# Substitutions in a minibinder against a bacterial winged helix-turn-helix regulator

The target is a bacterial transcriptional regulator of the winged helix-turn-helix family. Its binding site is a largely hydrophobic surface formed mostly by helices, with a short loop and a few charged side chains. The binder is an 80-residue, three-helix protein.

Target sequence: MNNQIALSHDLLEFVKSIASETRMSILLLFLDGQERTVSQITEAINLRQPTTSEHLAVMKRSGVLTSEKRGKEVYYRPNRLRIAQQLEYLSSLLKQCCAE

Starting binder: DIKEWLKETLRNVLKFIITIDPDAEEEAKLLIKAIVNASAFVLQEKGYSLKEIKEFLKELLEEAEEVIEEIEEKFKKKKQ

Co-folded model of the target and the binder:
Amino acid sequence: MNNQIALSHDLLEFVKSIASETRMSILLLFLDGQERTVSQITEAINLRQPTTSEHLAVMKRSGVLTSEKRGKEVYYRPNRLRIAQQLEYLSSLLKQCCAE
Amino acid sequence: DIKEWLKETLRNVLKFIITIDPDAEEEAKLLIKAIVNASAFVLQEKGYSLKEIKEFLKELLEEAEEVIEEIEEKFKKKKQ
Repeated sequence: MNNQIALSHDLLEFVKSIASETRMSILLLFLDGQERTVSQITEAINLRQPTTSEHLAVMKRSGVLTSEKRGKEVYYRPNRLRIAQQLEYLSSLLKQCCAE
Repeated sequence: DIKEWLKETLRNVLKFIITIDPDAEEEAKLLIKAIVNASAFVLQEKGYSLKEIKEFLKELLEEAEEVIEEIEEKFKKKKQ
């Protein structure tokens, strides 16, 4: 088997997005079901806004978060369906690799 | 059962990383924590209440700590 099992680009990007201490903290903010702006996230995690925006861009690119512009503000929320789909895909790959 | 499925996924991360890269201790621990965090949103998608999710996360964190300890034990030989 050449190069064994390789992660798809989408799955790899998803894993890299969630496997960060800062981005895990950001993601958990949304557990209460409320959407948040960049300013609200920045305040909650005690970072500077440009740093927060960089993390949000990574999370949006991977599909972990989605955003919507409402007037002058951009609101973020978790993409729960995408998160569930990617985790299920990861679980399936791990079962194939590590079958008992 | 979604709870057992999630616990099995955590243990399969351990098997996978040990098989392909025994030097990836920190990456393994980070991925375990990331899976625990992501599972909350999987449960929300399945319709569990916030209270049910918080209670299951406690169970999942206990499982994750066991997996992390196993990872640390596998790698502690390299420190001594």

The binder's second helix lies across target residues Ile18 to Leu31 and Pro78 to Leu87, while its first helix follows the target's C-terminal helix to Cys98. Every structure and every effect on binding described here is a computational prediction, not a measurement. Each mutant is built on, and compared with, the current lead, which is initially the starting binder.

## A34V and F41V

Together, A34V and F41V are expected to reduce affinity sharply, and the mutant cannot be placed reliably on the target. In the starting binder, Ala34 sits against target Ile18 and Ala19, while Phe41 fills a pocket lined by Leu27, Phe30, Leu31, Pro78, Arg80 and Ile83. Valine could crowd the first site and underfill the second, but the two effects cannot be separated.

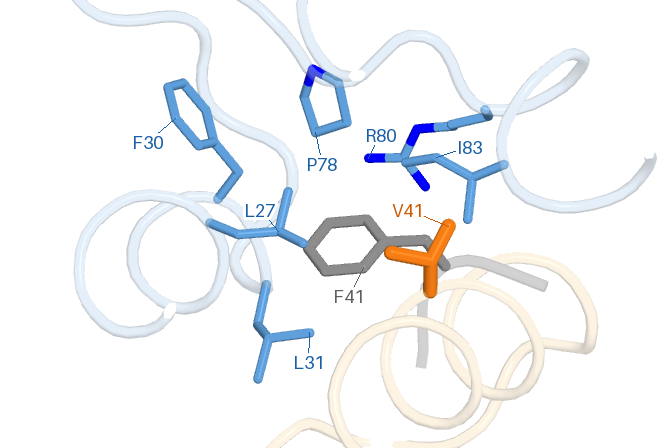
F41V beside target Leu27, Phe30, Leu31, Pro78, Arg80 and Ile83, with the old side chain gray, the new one orange and target residues blue. Throughout, dashed lines are the polar contacts of just the one model drawn; the description keeps to bonds found in a majority of the models.

## E45Y

E45Y is expected to enhance affinity, and this mutant becomes the current lead. Like the glutamate before it, Tyr45 rests against target Arg80 and Leu81, but an aromatic ring may cover the leucine and the arginine's aliphatic stem better. Binder Leu30 also gains contact with target Met24.

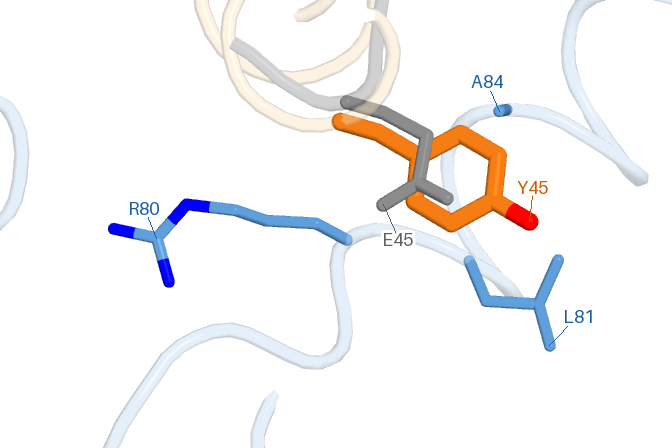
E45Y with target Arg80, Leu81 and Ala84.

## A34L

A large reduction in affinity is expected from A34L, which is discarded. Leu34 keeps target Ile18 but exchanges Ala19 for Phe14 and Val15. Binder Phe41 picks up target Leu28, while Leu30 loses Glu21 and Met24. The larger side chain probably disturbs the close seating of the second helix.

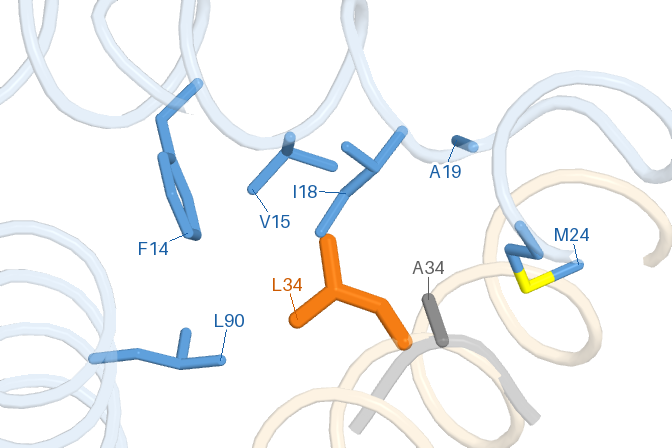
A34L with target Phe14, Val15, Ile18, Ala19, Met24 and Leu90.

## W5E and I53V

The mutant carrying W5E and I53V is expected to enhance affinity and takes over as the current lead. Binder Trp5 lay against target Leu87, Glu88 and Ser91, whereas Glu5 makes no persistent contact. In the third helix, position 53 only grazes target Leu31 with either side chain. The contacts do not explain the gain, though the tryptophan is evidently dispensable here.

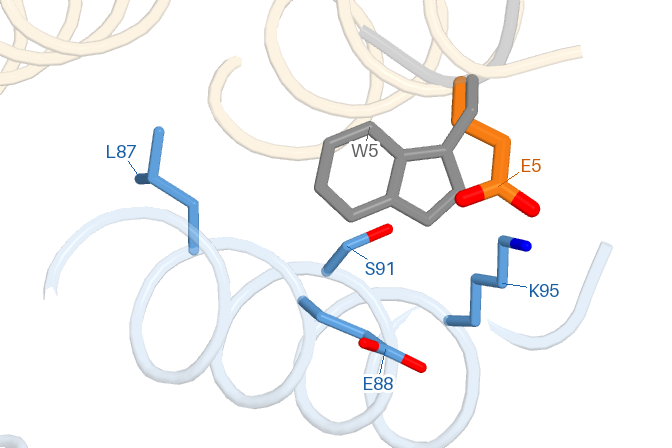
W5E with target Leu87, Glu88, Ser91 and Lys95.

## N37T and F56V

Combining N37T with F56V is expected to enhance affinity, so both are carried forward. Binder Asn37 touched target Met24 and Leu28 and hydrogen-bonded to the Met24 backbone. Thr37 gives up that bond but adds Leu27, and its methyl group may suit this nonpolar patch. Position 56 stays clear of the target, while binder Phe16 gains target Ile5. Neither substitution can be credited alone.

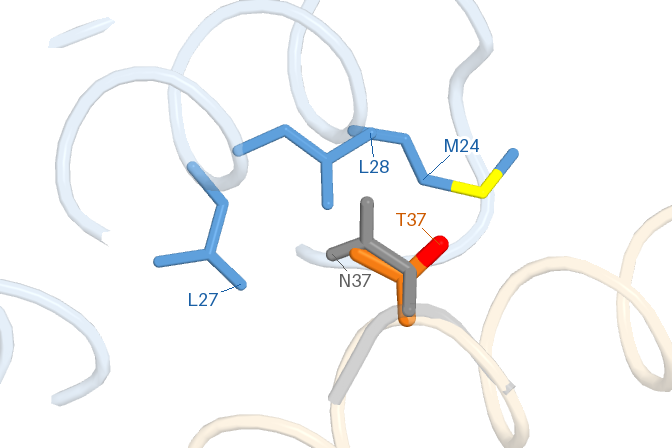
N37T with target Met24, Leu27 and Leu28.

## V13G and L30I

V13G with L30I is expected to reduce affinity, leaving the current lead in place. Binder Leu30 spans target Ala19, Glu21 and Met24, but isoleucine, which branches closer to the backbone, retains only Ala19. Position 13 merely brushes target Leu94 before and after, although glycine could also destabilize the first helix.

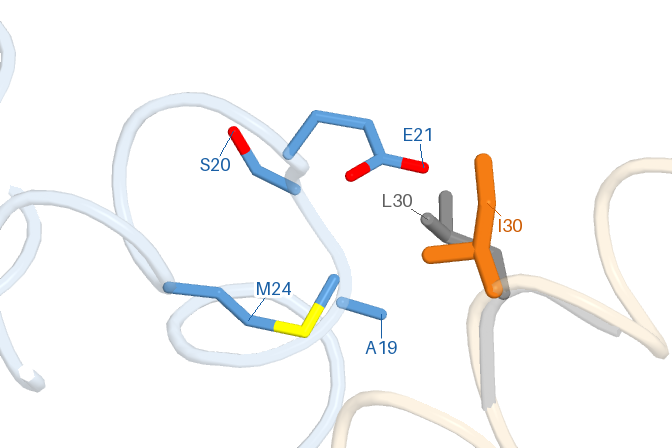
L30I with target Ala19, Ser20, Glu21 and Met24.

## L61E

No appreciable change in affinity is expected from L61E, and it is not adopted. Neither leucine nor glutamate at this third-helix position engages the target, consistent with the neutral result.

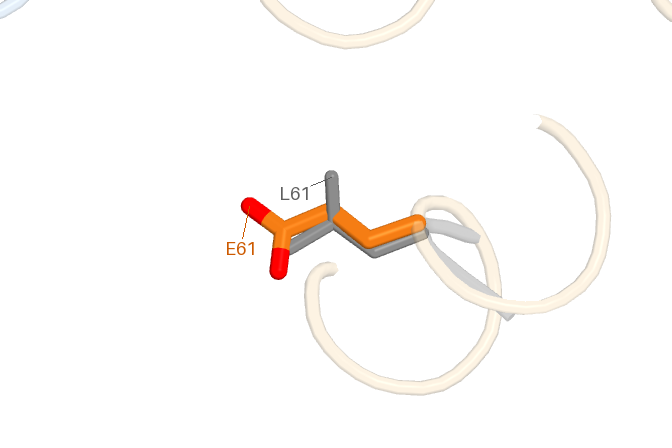
L61E, with no target residue close enough to draw.

## V42A

V42A is expected to leave affinity about the same, so the current lead keeps its valine. Binder Val42 touches target Ile83, Ala84 and Leu87, whereas Ala42 reaches only Ala84. Binder Leu6 now meets Leu87, which may offset the loss.

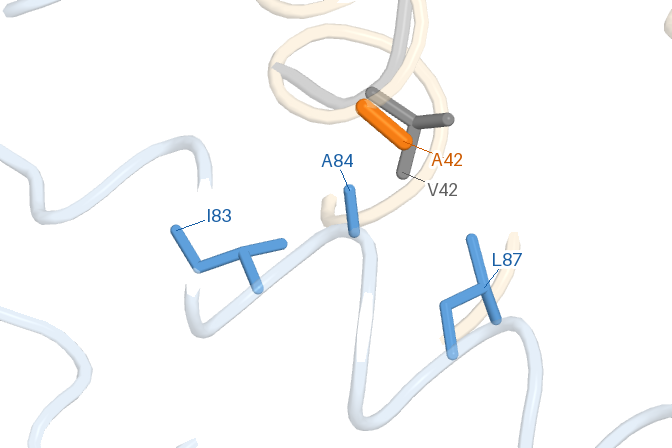
V42A with target Ile83, Ala84 and Leu87.

## L30N

L30N is expected to reduce affinity and is set aside. Asparagine is close to leucine in size, yet it only skims target Ala19, Glu21 and Met24, against which Leu30 sat firmly. A polar amide seems a poor replacement for hydrocarbon here.

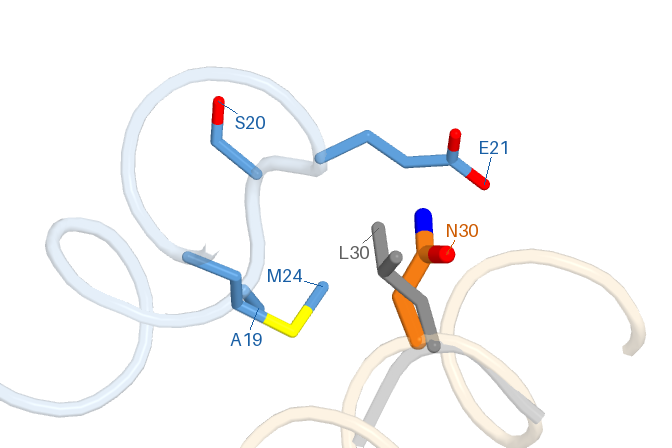
L30N with target Ala19, Ser20, Glu21 and Met24.

## I18L and V42A

With I18L and V42A together, expected affinity is essentially unchanged, and neither is retained. Binder position 18, in the first helix, has no lasting target contact with either side chain. Ala42 again gives up target Ile83 and Leu87, supporting the view that the valine's extra bulk adds little.

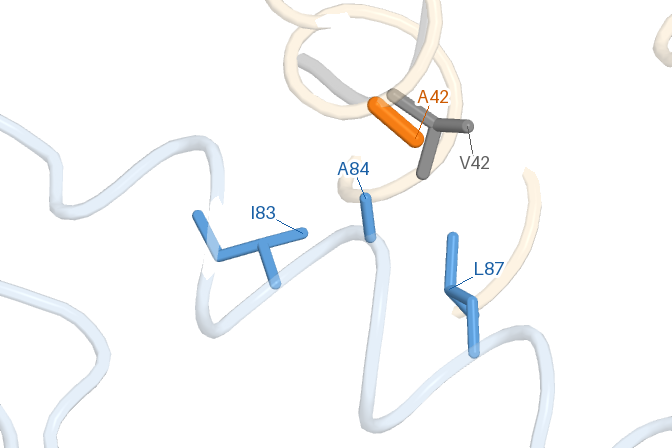
V42A, from the double mutant, with target Ile83, Ala84 and Leu87.

## V67A

V67A is expected to enhance affinity and joins the current lead. This third-helix position is off the interface before and after. Elsewhere, binder Val13 settles against target Leu94, while Phe16 loses target Ile5 and Ile35 loses target Leu90. The helical bundle may adjust slightly, but these shifts do not clearly explain the improvement.

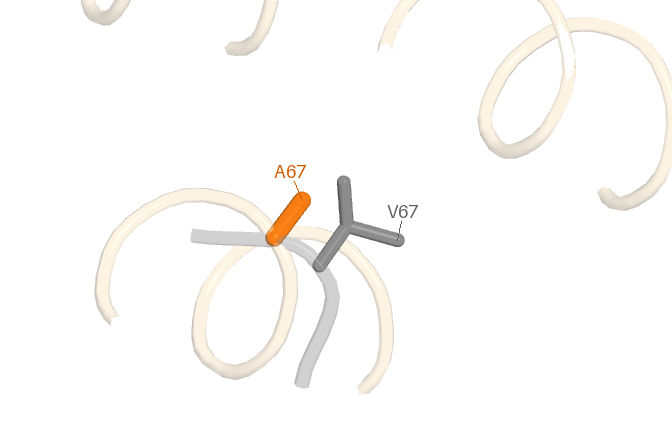
V67A, with no target residue near enough to show.

## L30F

Reduced affinity is expected for L30F, so leucine stays. In the current lead, Leu30 touches target Ala19 and Glu21. Phe30 extends this to Ser20 and Met24, and binder Ala34 also gains Met24. Broader contact is thus no guarantee of improvement, and the rigid ring may fit this loop edge less well.

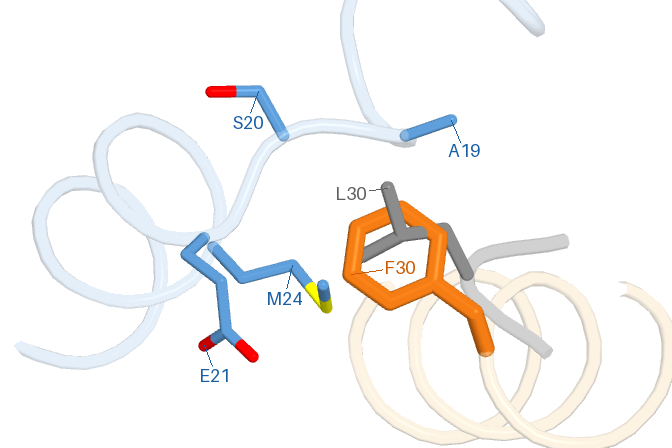
L30F with target Ala19, Ser20, Glu21 and Met24.

## V13G and L30I

Applied to the updated lead, V13G and L30I are again expected to reduce affinity and are dropped. Gly13 loses most of the valine's contact with target Leu94, and Ile30 keeps Ala19 but lets go of Glu21. Either loss could contribute.

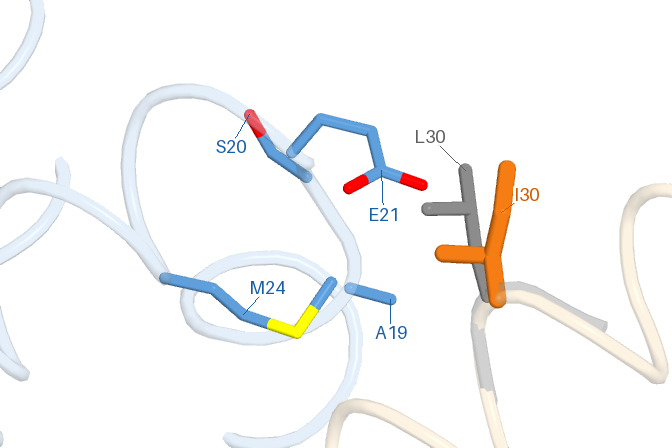
L30I in the updated lead, with target Ala19, Ser20, Glu21 and Met24.

## Q44N

Q44N is expected to reduce affinity greatly and is rejected. Binder Gln44 lies against target Leu31 and Arg80, hydrogen-bonding to Arg80 and to the Leu31 backbone. Asparagine, one methylene shorter, keeps only the bond to Arg80, and a new contact from binder Ala40 to Leu31 does not compensate. The amide apparently needs glutamine's reach to bridge both partners.

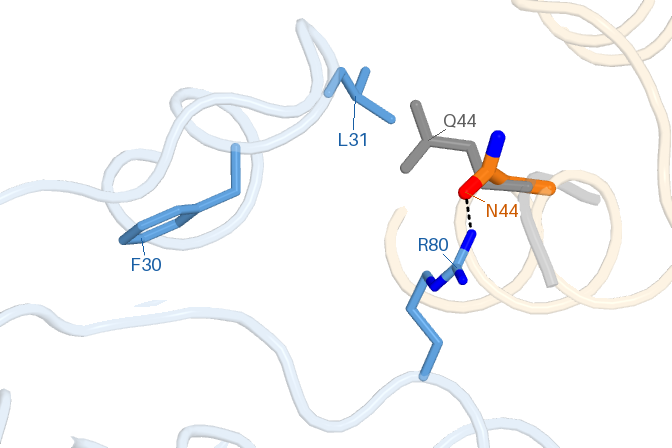
Q44N with target Phe30, Leu31 and Arg80.

## L30I and Q44Y

Pairing L30I with Q44Y is expected to reduce affinity severely, and the current lead stands. No dependable binding arrangement emerges. Tyrosine is unlikely to reproduce the glutamine's bridge between target Leu31 and Arg80. Earlier Ile30 mutants fared less badly, which casts suspicion on Tyr44, although it is not tested alone.

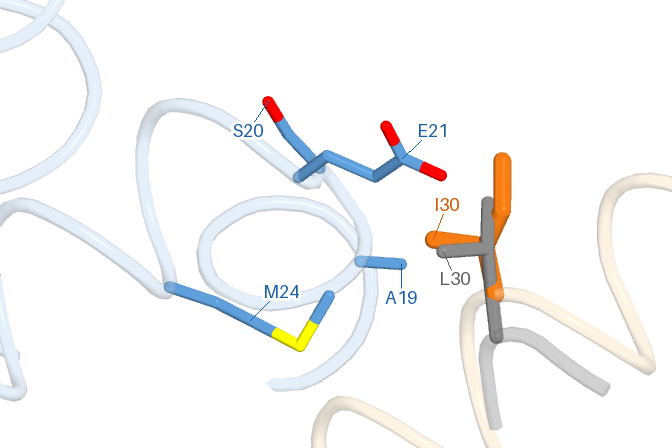
L30I, from the mutant with Q44Y, beside target Ala19, Ser20, Glu21 and Met24.

## I32G and F75Y

I32G and F75Y are expected to have little net effect on affinity and are not kept. Neither position, in the second and third helices respectively, engages the target before or after. Binder Val13 gains target Leu90, while binder Lys15, Ile35 and Tyr45 lose Cys98, Leu87 and Ala84 respectively, apparently at little overall cost.

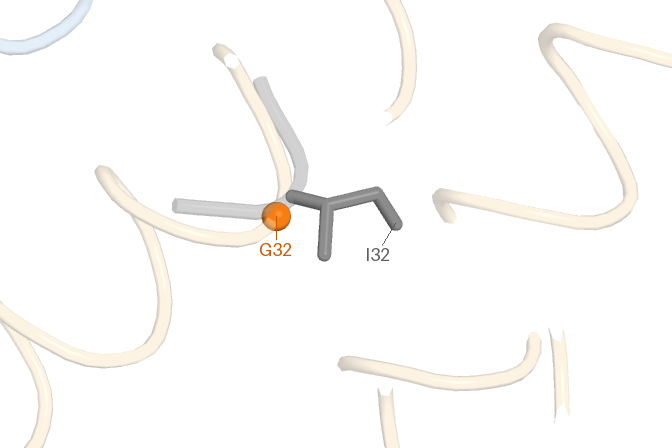
I32G, with no target residue within drawing distance.

## L6Y and A34Y

A steep reduction in affinity is expected when L6Y accompanies A34Y, and both are discarded. Tyr6 firms up the leucine's marginal contact with target Leu87. Tyr34 keeps target Ile18 but leaves Ala19, reaching Phe14 and Leu90 and hydrogen-bonding to Gln86. Binder Leu31 and Ala38 gain contacts, while Asn12 loses target Leu94 and Tyr45 loses Ala84. As with A34L, bulk at position 34 may displace the helix, though Tyr6 could share responsibility.

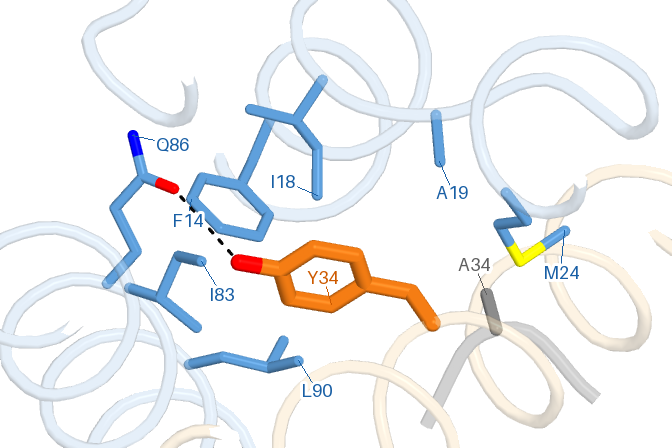
A34Y with target Phe14, Ile18, Ala19, Met24, Ile83, Gln86 and Leu90.

## The final design and what the target favors

The best design overall carries W5E, N37T, E45Y, I53V, F56V and V67A. Its interface is modelled with confidence, and it is expected to enhance affinity greatly over the starting binder.

Final binder: DIKEELKETLRNVLKFIITIDPDAEEEAKLLIKAIVTASAFVLQYKGYSLKEVKEVLKELLEEAEEAIEEIEEKFKKKKQ

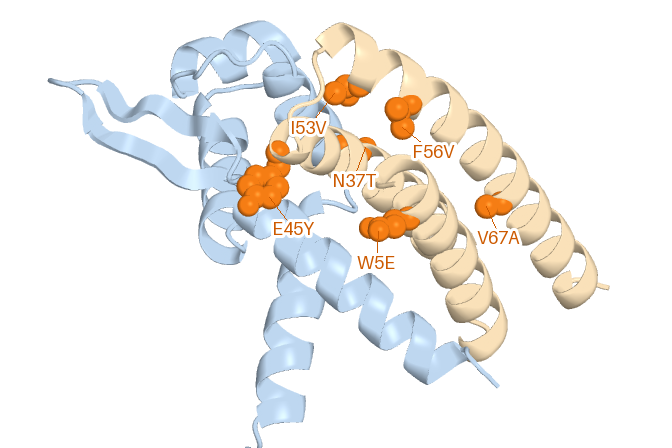
The final complex, with the target pale blue, the binder pale orange and side chains that differ from the start as orange spheres.

The predictions favor an interface carried by the binder's second helix. Position 34 should stay small against target Ile18 and Ala19, and position 44 needs glutamine's length and amide to link the Leu31 backbone with Arg80. Leucine is preferred at position 30 beside Ala19 and Glu21, and tyrosine outperforms glutamate at position 45 over Arg80 and Leu81. Phe41 in the hydrophobic pocket and Thr37 against Met24, Leu27 and Leu28 look well suited, although neither is varied alone.

Binder Lys33 adds a salt bridge to target Glu21. In the first helix, Thr9 hydrogen-bonds to Ser91, and Val13 and Phe16 cover Leu94. Position 42 tolerates valine or alanine, and position 5 need not be aromatic.

The predictions argue against enlarging Ala34, shortening or replacing Gln44, and putting a polar or aromatic residue at position 30, where isoleucine is also suspect. They favor side chains that fit the available space over those that simply touch more of the target.